Researcher: The target is an Hpt domain-containing protein from Victivallis, possibly a single domain of it: MKEMIVAYIRDNMGLDEEFAGELIDDYRSTITEYIGKAHAAIEASDAAEMRRIGHTIKGFSANIGAEPVRVLGLKLQEAGEAGDVAAGSGLVEEIEGAISAL

The starting nanobody, numbered sequentially rather than by an antibody scheme, is: QVQLQESGGGLVQPGGSLRLSCAASGLVSSIKTMGWFRQAPGKEREFVAMIILKVGLTDYADSVKGRFTISRDNGKNTVYLQMDSLKPEDTAVYYCAAARRYNLRGRDAEEWDSWGQGTQVTVSS

The predicted pose of the binder on its target:
Amino acid sequence: MKEMIVAYIRDNMGLDEEFAGELIDDYRSTITEYIGKAHAAIEASDAAEMRRIGHTIKGFSANIGAEPVRVLGLKLQEAGEAGDVAAGSGLVEEIEGAISAL
Amino acid sequence: QVQLQESGGGLVQPGGSLRLSCAASGLVSSIKTMGWFRQAPGKEREFVAMIILKVGLTDYADSVKGRFTISRDNGKNTVYLQMDSLKPEDTAVYYCAAARRYNLRGRDAEEWDSWGQGTQVTVSS
């Protein structure tokens, strides 16, 4: 995933590889924050908040070209729209795994 | 805390120009991205423009490309929105926004951490 993000930043934004590293670090920190919020929303059975968090993770991931996490964020958003809080835990774990590889 | 103060709004005829300013104060070292949103009566707040302060990378809503220019003042934590060729549909309250992260193509209001109070722009003959 890291190489995909670096290519996206270089090809779509014309930014150098050093600044791409800063963007990736910032992205990882941001998604880690939202993983924490997602855990809290799931514990509270708050499907509406889970939907909002899924939408936000999707948006940040699209901004940097992190397609695997964008798809997971969309799925988390859709689970929240359906009121399916139980599906959220597995999706959050997949997002956490993807971020740890950065 | 970050505080944002907009200025430069007003009444202008179609085809006219305005320049908005947004000065950031407080924990300004935490700010990585600044931008502008606008809200017309009865509508949701919509993205207008953004700038990544460190590198000067900009992005614009399609509806304002070629007419609006966002810029920054090095060392003052201030951004400007130069609005040219104004149209009645540009009438809105304009809000400055700031984020502690690099909001590359961040078009949703939820992605922004701090907001100004807004400044009214009215384009009317």

Modeller: All structures and binding outcomes discussed here are computer predictions, not measurements.

Researcher: The first round makes Y102D/G106D in the binder's CDR3. Y102 lies against the target's F19, L23 and D26 and hydrogen-bonds to E22 and, through backbone, D26. G106 grazes target N63. Would this variant be preferred over the starting template?

Modeller: No, the template is predicted to bind far better. The variant has no reliable placement. Trading an aromatic ring for a negative charge beside acidic target residues is a plausible cause, though G106D may contribute.

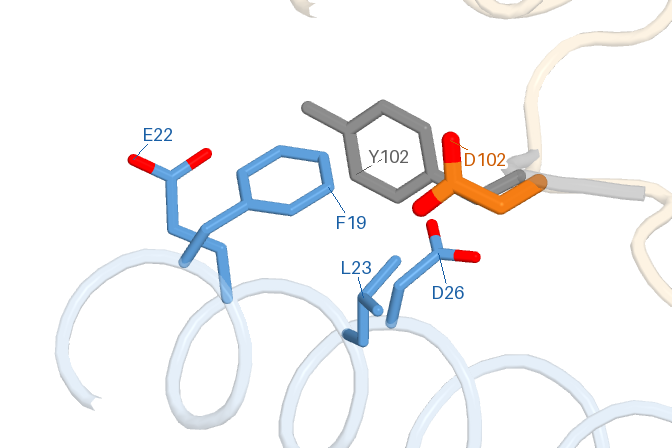
Y102D overlaid on the template's pose, with the old side chain gray, the new one orange, and target F19, E22, L23 and D26 blue. Throughout, dashed lines are the polar contacts of just the one model drawn; the text follows the consensus of the predictions, so the two can differ.

Researcher: What's the binding outcome of R101P/G106R? In CDR3, R101 contacts the target's T30 and F60, hydrogen-bonding to T30 and forming a salt bridge with E33. G106 only brushes target N63.

Modeller: A predicted reduction, with an uncertain pose. Proline cannot replace arginine's polar bonds, and both mutations may constrain the loop, so neither can be singled out.

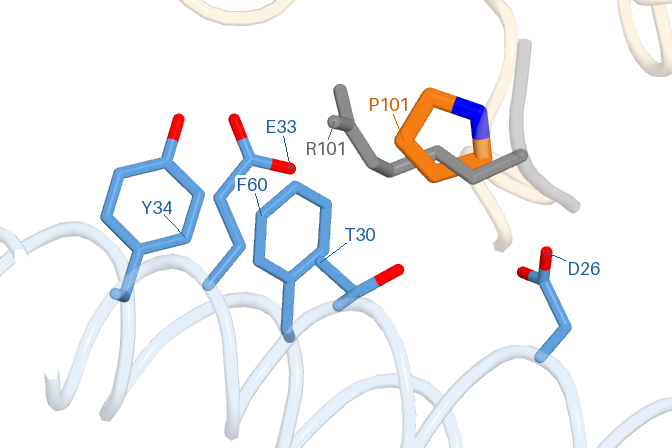
R101P near target T30, E33 and F60.

Researcher: Next is Y102W/R105S, enlarging the ring beside target F19 and L23 and shortening the CDR3 arginine that rests on target N63. Would switching improve our hit?

Modeller: No, a large predicted setback, without a dependable pose. Tryptophan lacks tyrosine's hydroxyl and may be too bulky here, but R105S clouds that inference.

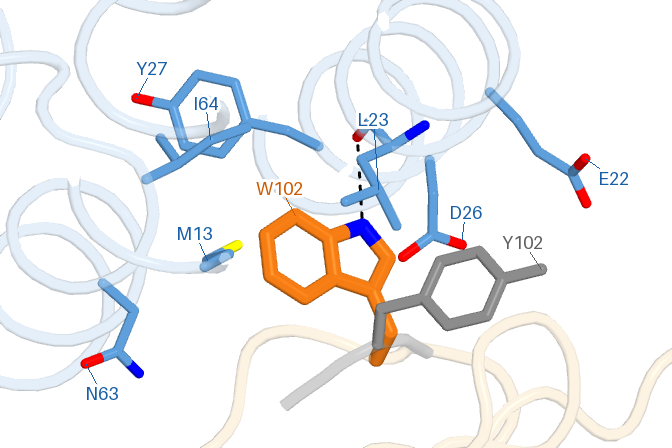
Y102W among target residues including E22, L23, D26 and Y27.

Researcher: CDR1's K32 forms a salt bridge with target D26. In what direction, if any, would K32H move binding?

Modeller: Sharply downward in the prediction, and no trustworthy complex emerges. Histidine is shorter and mostly neutral, so it probably complements this acidic patch poorly.

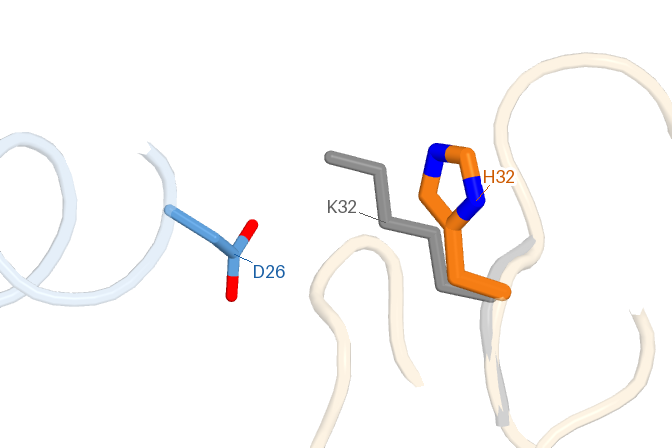
K32H overlaid on the template's pose beside target D26.

Researcher: Does binding get worse or better with G106P alone, at the binder glycine that skims target N63?

Modeller: Worse, the prediction says. P106 makes no consistent target contact. Binder N103 gains hydrogen bonds with target D26 and F60, and binder K54 settles against E22, while binder L104 leaves L23. Those shifts don't clearly explain the decline; proline may restrict a backbone that needs glycine's freedom.

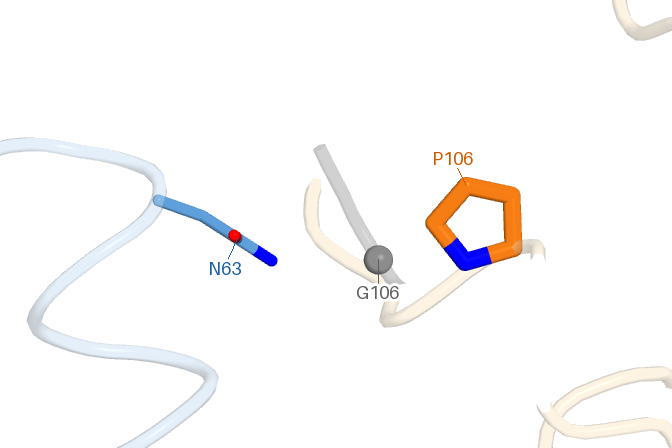
G106P near target N63.

Researcher: Any binding benefit from R105W, replacing the binder arginine that leans on target N63?

Modeller: No predicted benefit or harm, so the template stays. W105 keeps N63 and reaches target M13, and binder R101 adds a hydrogen bond to target S29. The charge at 105 appears dispensable, and extra contact doesn't automatically pay.

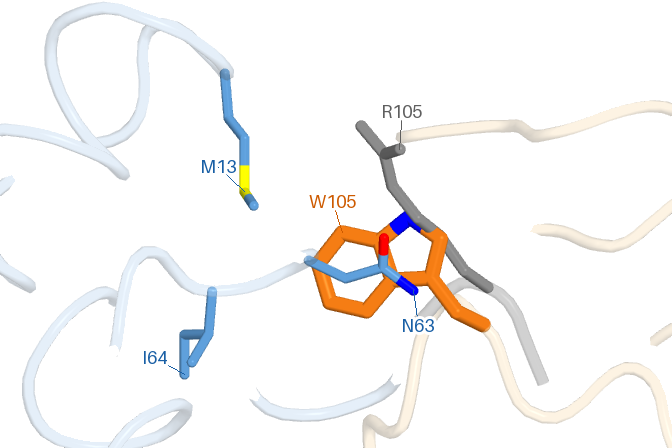
R105W near target M13, N63 and I64, with the old binder overlaid on the new pose.

Researcher: CDR3's R100 has only marginal contact with target D26. Would R100T be preferred over the template?

Modeller: No, neither is predicted to bind better. Threonine is equally peripheral to D26, suggesting this side chain contributes little. R100 is kept.

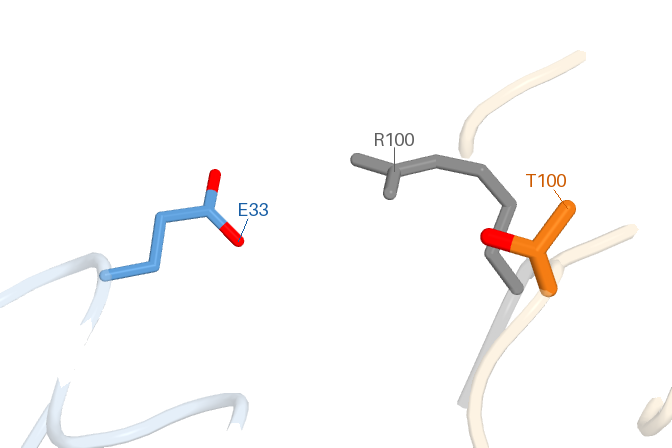
R100T with target E33.

Researcher: What comes of Y102A, which removes the binder's ring from target F19 and L23 and its hydroxyl from the vicinity of E22?

Modeller: A large reduction in predicted binding, with no credible pose. This mutation stands alone, so it points to the tyrosine as an anchor, probably because it serves hydrophobic and polar neighbors together.

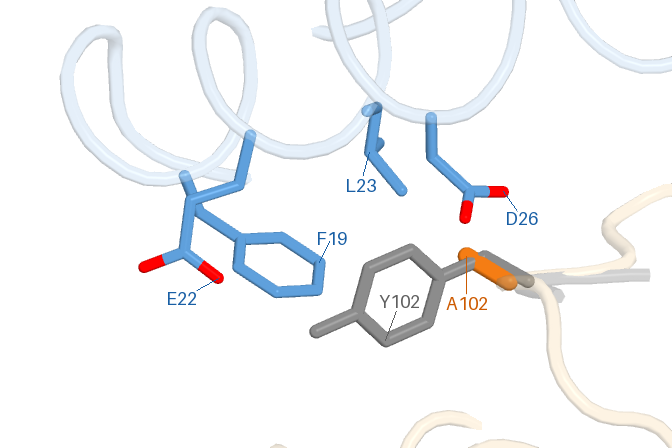
Y102A overlaid on the template's pose by target F19, E22, L23 and D26.

Researcher: Would R101I improve our hit? It replaces the binder arginine that engages target T30, E33 and F60.

Modeller: No, a predicted setback. The pose shifts, putting I101 against target F60 and N63. Binder K32 and Y102 find new hydrogen bonds, but V55 and Y102 leave target F19, and K54 loses its salt bridge to target E22. Arginine's polar bonds likely help hold the whole binder in register.

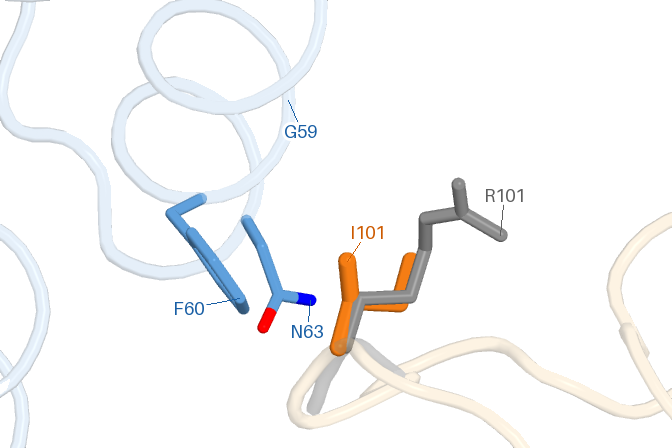
R101I near target G59, F60 and N63, with the old binder overlaid on the new pose.

Researcher: Which way would R100T/D108G move binding? R100 grazes target D26, while CDR3's D108 hydrogen-bonds to target H55.

Modeller: Downward, as modelled, and the placement is uncertain. R100T alone is neutral, so suspicion falls on D108G or the combination. Glycine removes the side-chain bond and may loosen the loop.

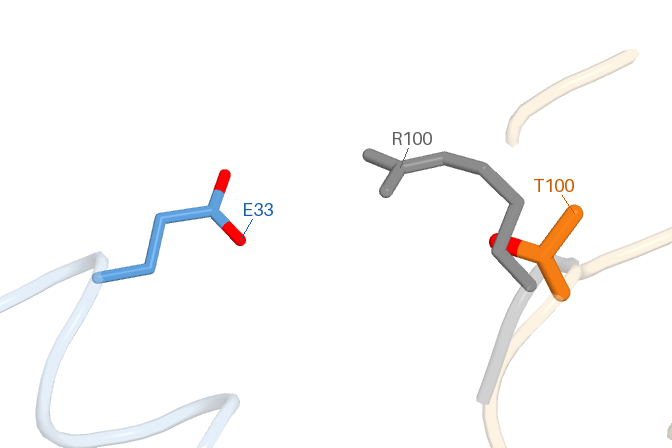
R100T, from the double mutant, with target E33.

Researcher: CDR2's V55 sits against target F19. Is binding worse or better with V55M?

Modeller: Most likely much worse; the prediction finds no convincing pose. Both residues are hydrophobic, so shape may be the issue, with long, flexible methionine fitting poorly where compact valine sits.

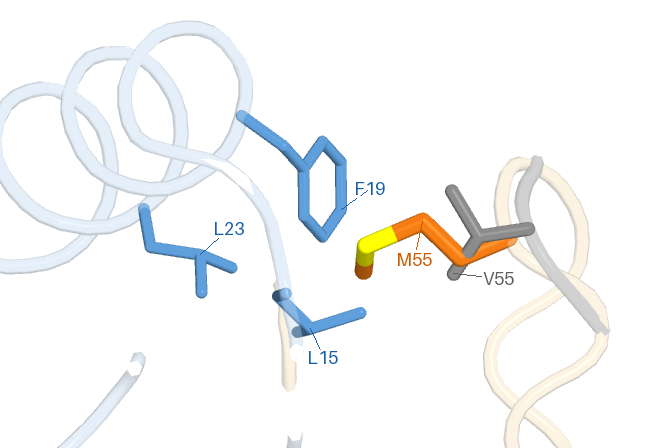
V55M overlaid on the template's pose near target L15, F19 and L23.

Researcher: Any benefit from D108N, neutralizing the binder's hydrogen-bond partner for target H55?

Modeller: No predicted gain or loss, and D108 stays. Asparagine retains only faint contact with H55, so that bond seems expendable. The previous D108G result may therefore reflect loop shape more than a lost bond.

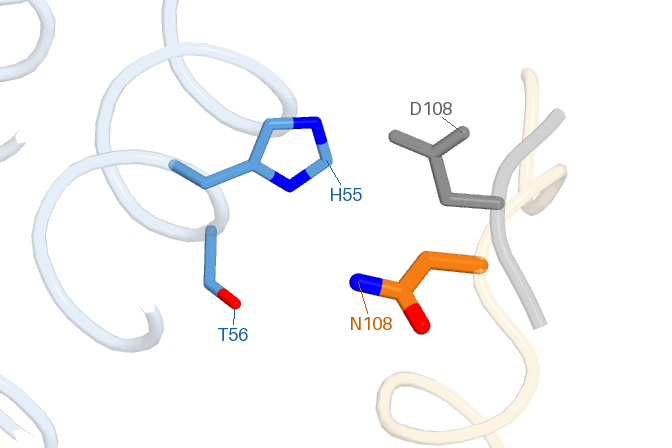
D108N near target H55 and T56.

Researcher: CDR2's L57 just brushes target M13 and L15. Would L57Y be preferred over the template?

Modeller: Yes, it is predicted to bind better and becomes the template. Y57 makes firm contact with M13. The longer aromatic side chain probably covers hydrophobic surface that leucine scarcely reaches.

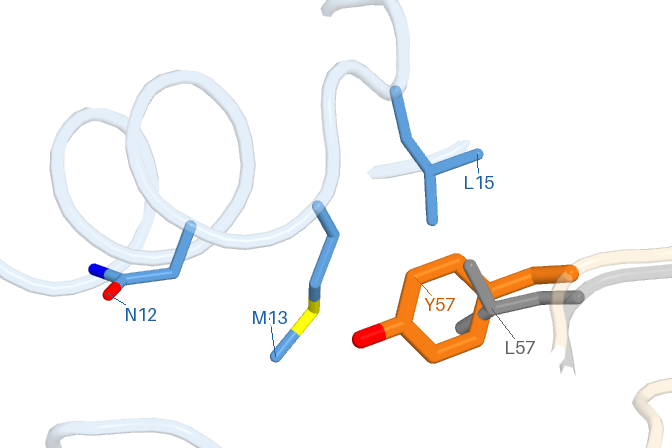
L57Y near target N12, M13 and L15.

Researcher: On that template, what's the outcome of Y102R/G106P? Binder Y102 lies against target F19, E22, L23 and D26, still hydrogen-bonding to both acids, and G106 skims N63.

Modeller: A steep predicted reduction, with no reliable pose. Arginine might suit the acids, but presumably cannot fill the ring's place. G106P is unfavorable on the earlier template too, so both may contribute.

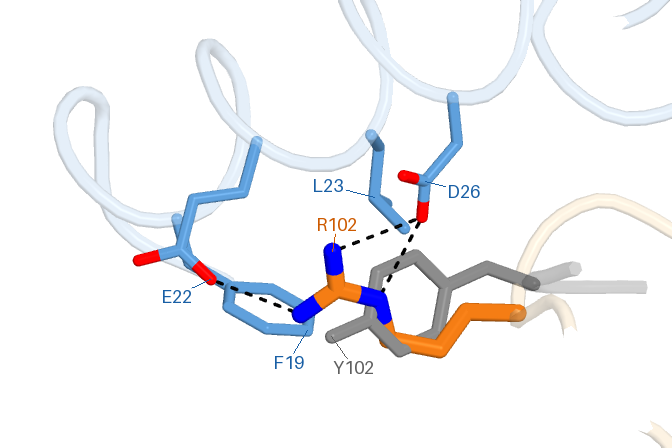
Y102R near target F19, E22, L23 and D26.

Researcher: Would L104V/R105G improve our hit? In CDR3, L104 contacts target M13, L23, N63 and I64, while R105 rests on N63 and now hydrogen-bonds to target Y8.

Modeller: Yes, a large predicted improvement, and both mutations join the template. V104 only grazes target F60 and N63, while G105 hydrogen-bonds to N63 through its backbone. Binder N103 gains a backbone hydrogen bond with target D26. Binder K32 loses its salt bridge to D26, and R101 leaves target F60. Smaller residues may let the loop seat better, though neither mutation can take the credit alone.

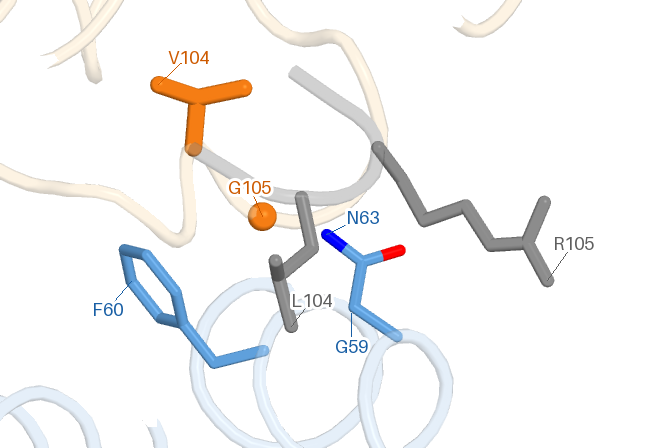
L104V/R105G near target G59, F60 and N63, with the old binder overlaid on the new pose.

Researcher: Binder R101 still contacts and hydrogen-bonds to target T30 and pairs with E33. Where would R101D move binding?

Modeller: Far downward, by prediction. The pose shifts, with D101 against target F60. Binder K32 picks up target D26, T30 and F60, but I52 and K54 leave target F19, and the K54 salt bridge to E22 breaks. As with isoleucine, the arginine's bonds are gone, and E33 may also repel aspartate.

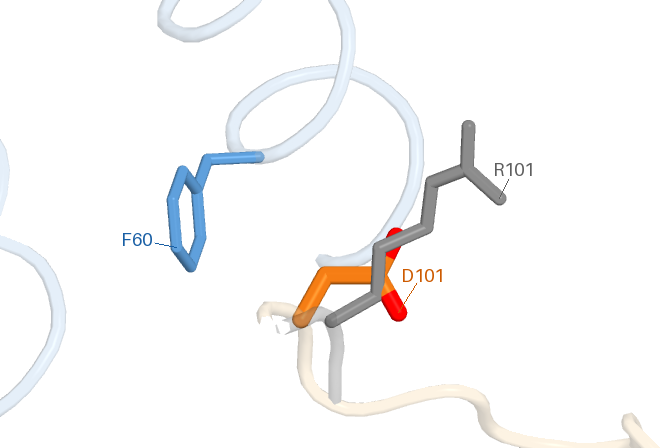
R101D beside target F60, with the old binder overlaid on the new pose.

Researcher: Does G105L make binding worse or better? That binder glycine has the backbone hydrogen bond to target N63.

Modeller: Worse, most likely, going by the prediction. L105 rests on target G59 and the bond disappears. Tryptophan is tolerated here in the starting loop, so the preference for glycine may be specific to this remodelled one.

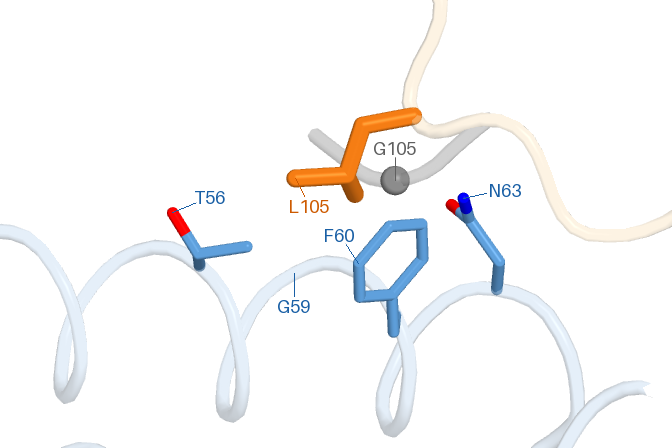
G105L near target T56, G59, F60 and N63.

Researcher: Any benefit from I52L/G106R? CDR2's I52 lies against target F19, and G106 lightly touches target G59 and F60.

Modeller: None; it's a predicted liability. L52 keeps F19, and R106 settles on F60. Binder K32 regains its salt bridge to target D26, K54 lies against E22, and V104 gains a backbone hydrogen bond with N63, but N103 loses its bond with D26. The loop may be seated less well, though either mutation could be responsible.

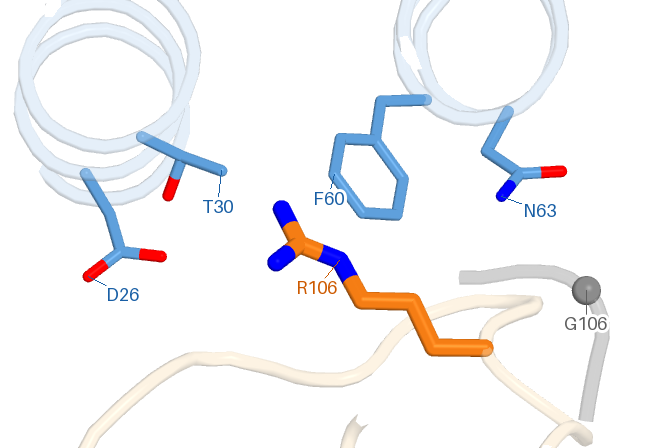
G106R near target D26, T30, F60 and N63, with the old binder overlaid on the new pose.

Researcher: Which design comes out best overall?

Modeller: L57Y/L104V/R105G, which has a confidently modelled interface and is predicted to bind far better than the start: QVQLQESGGGLVQPGGSLRLSCAASGLVSSIKTMGWFRQAPGKEREFVAMIILKVGYTDYADSVKGRFTISRDNGKNTVYLQMDSLKPEDTAVYYCAAARRYNVGGRDAEEWDSWGQGTQVTVSS

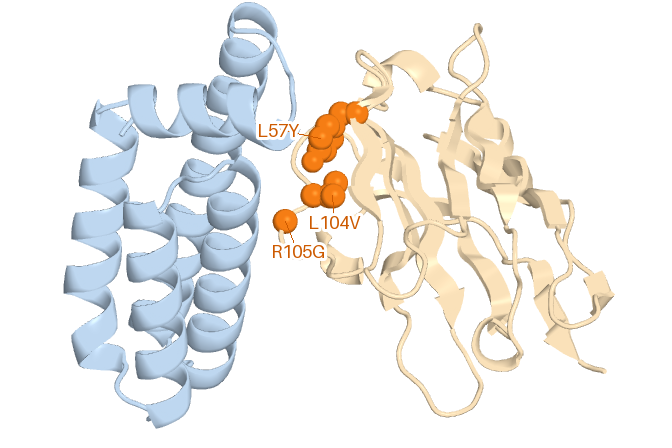
The final complex, with the target pale blue, the binder pale orange, and side chains that differ from the start as orange spheres.

Researcher: What does this target want from a binder?

Modeller: The predictions favor hydrophobic cover for the target's M13, L15 and F19, supplied by CDR2's I52, a compact V55 and an aromatic Y57, with binder K54 pairing with target E22. In CDR3, they favor tyrosine at 102, spanning target F19, E22, L23 and D26, and arginine at 101, reaching target T30 and E33.

They also favor small residues at binder positions 104 to 106. In that arrangement, binder N103 hydrogen-bonds with target D26, F60 and N63, and G105 with N63, while binder E111 rests on target F60 and hydrogen-bonds to Y34.

Binder R100T and D108N are individually tolerated in the starting design. The predictions argue against replacing Y102, R101 or G106, though the evidence at 106 comes mostly from paired mutations. They also disfavor methionine at 55, leucine at 105 in the final loop, and histidine at 32, even though the final design does without K32's salt bridge.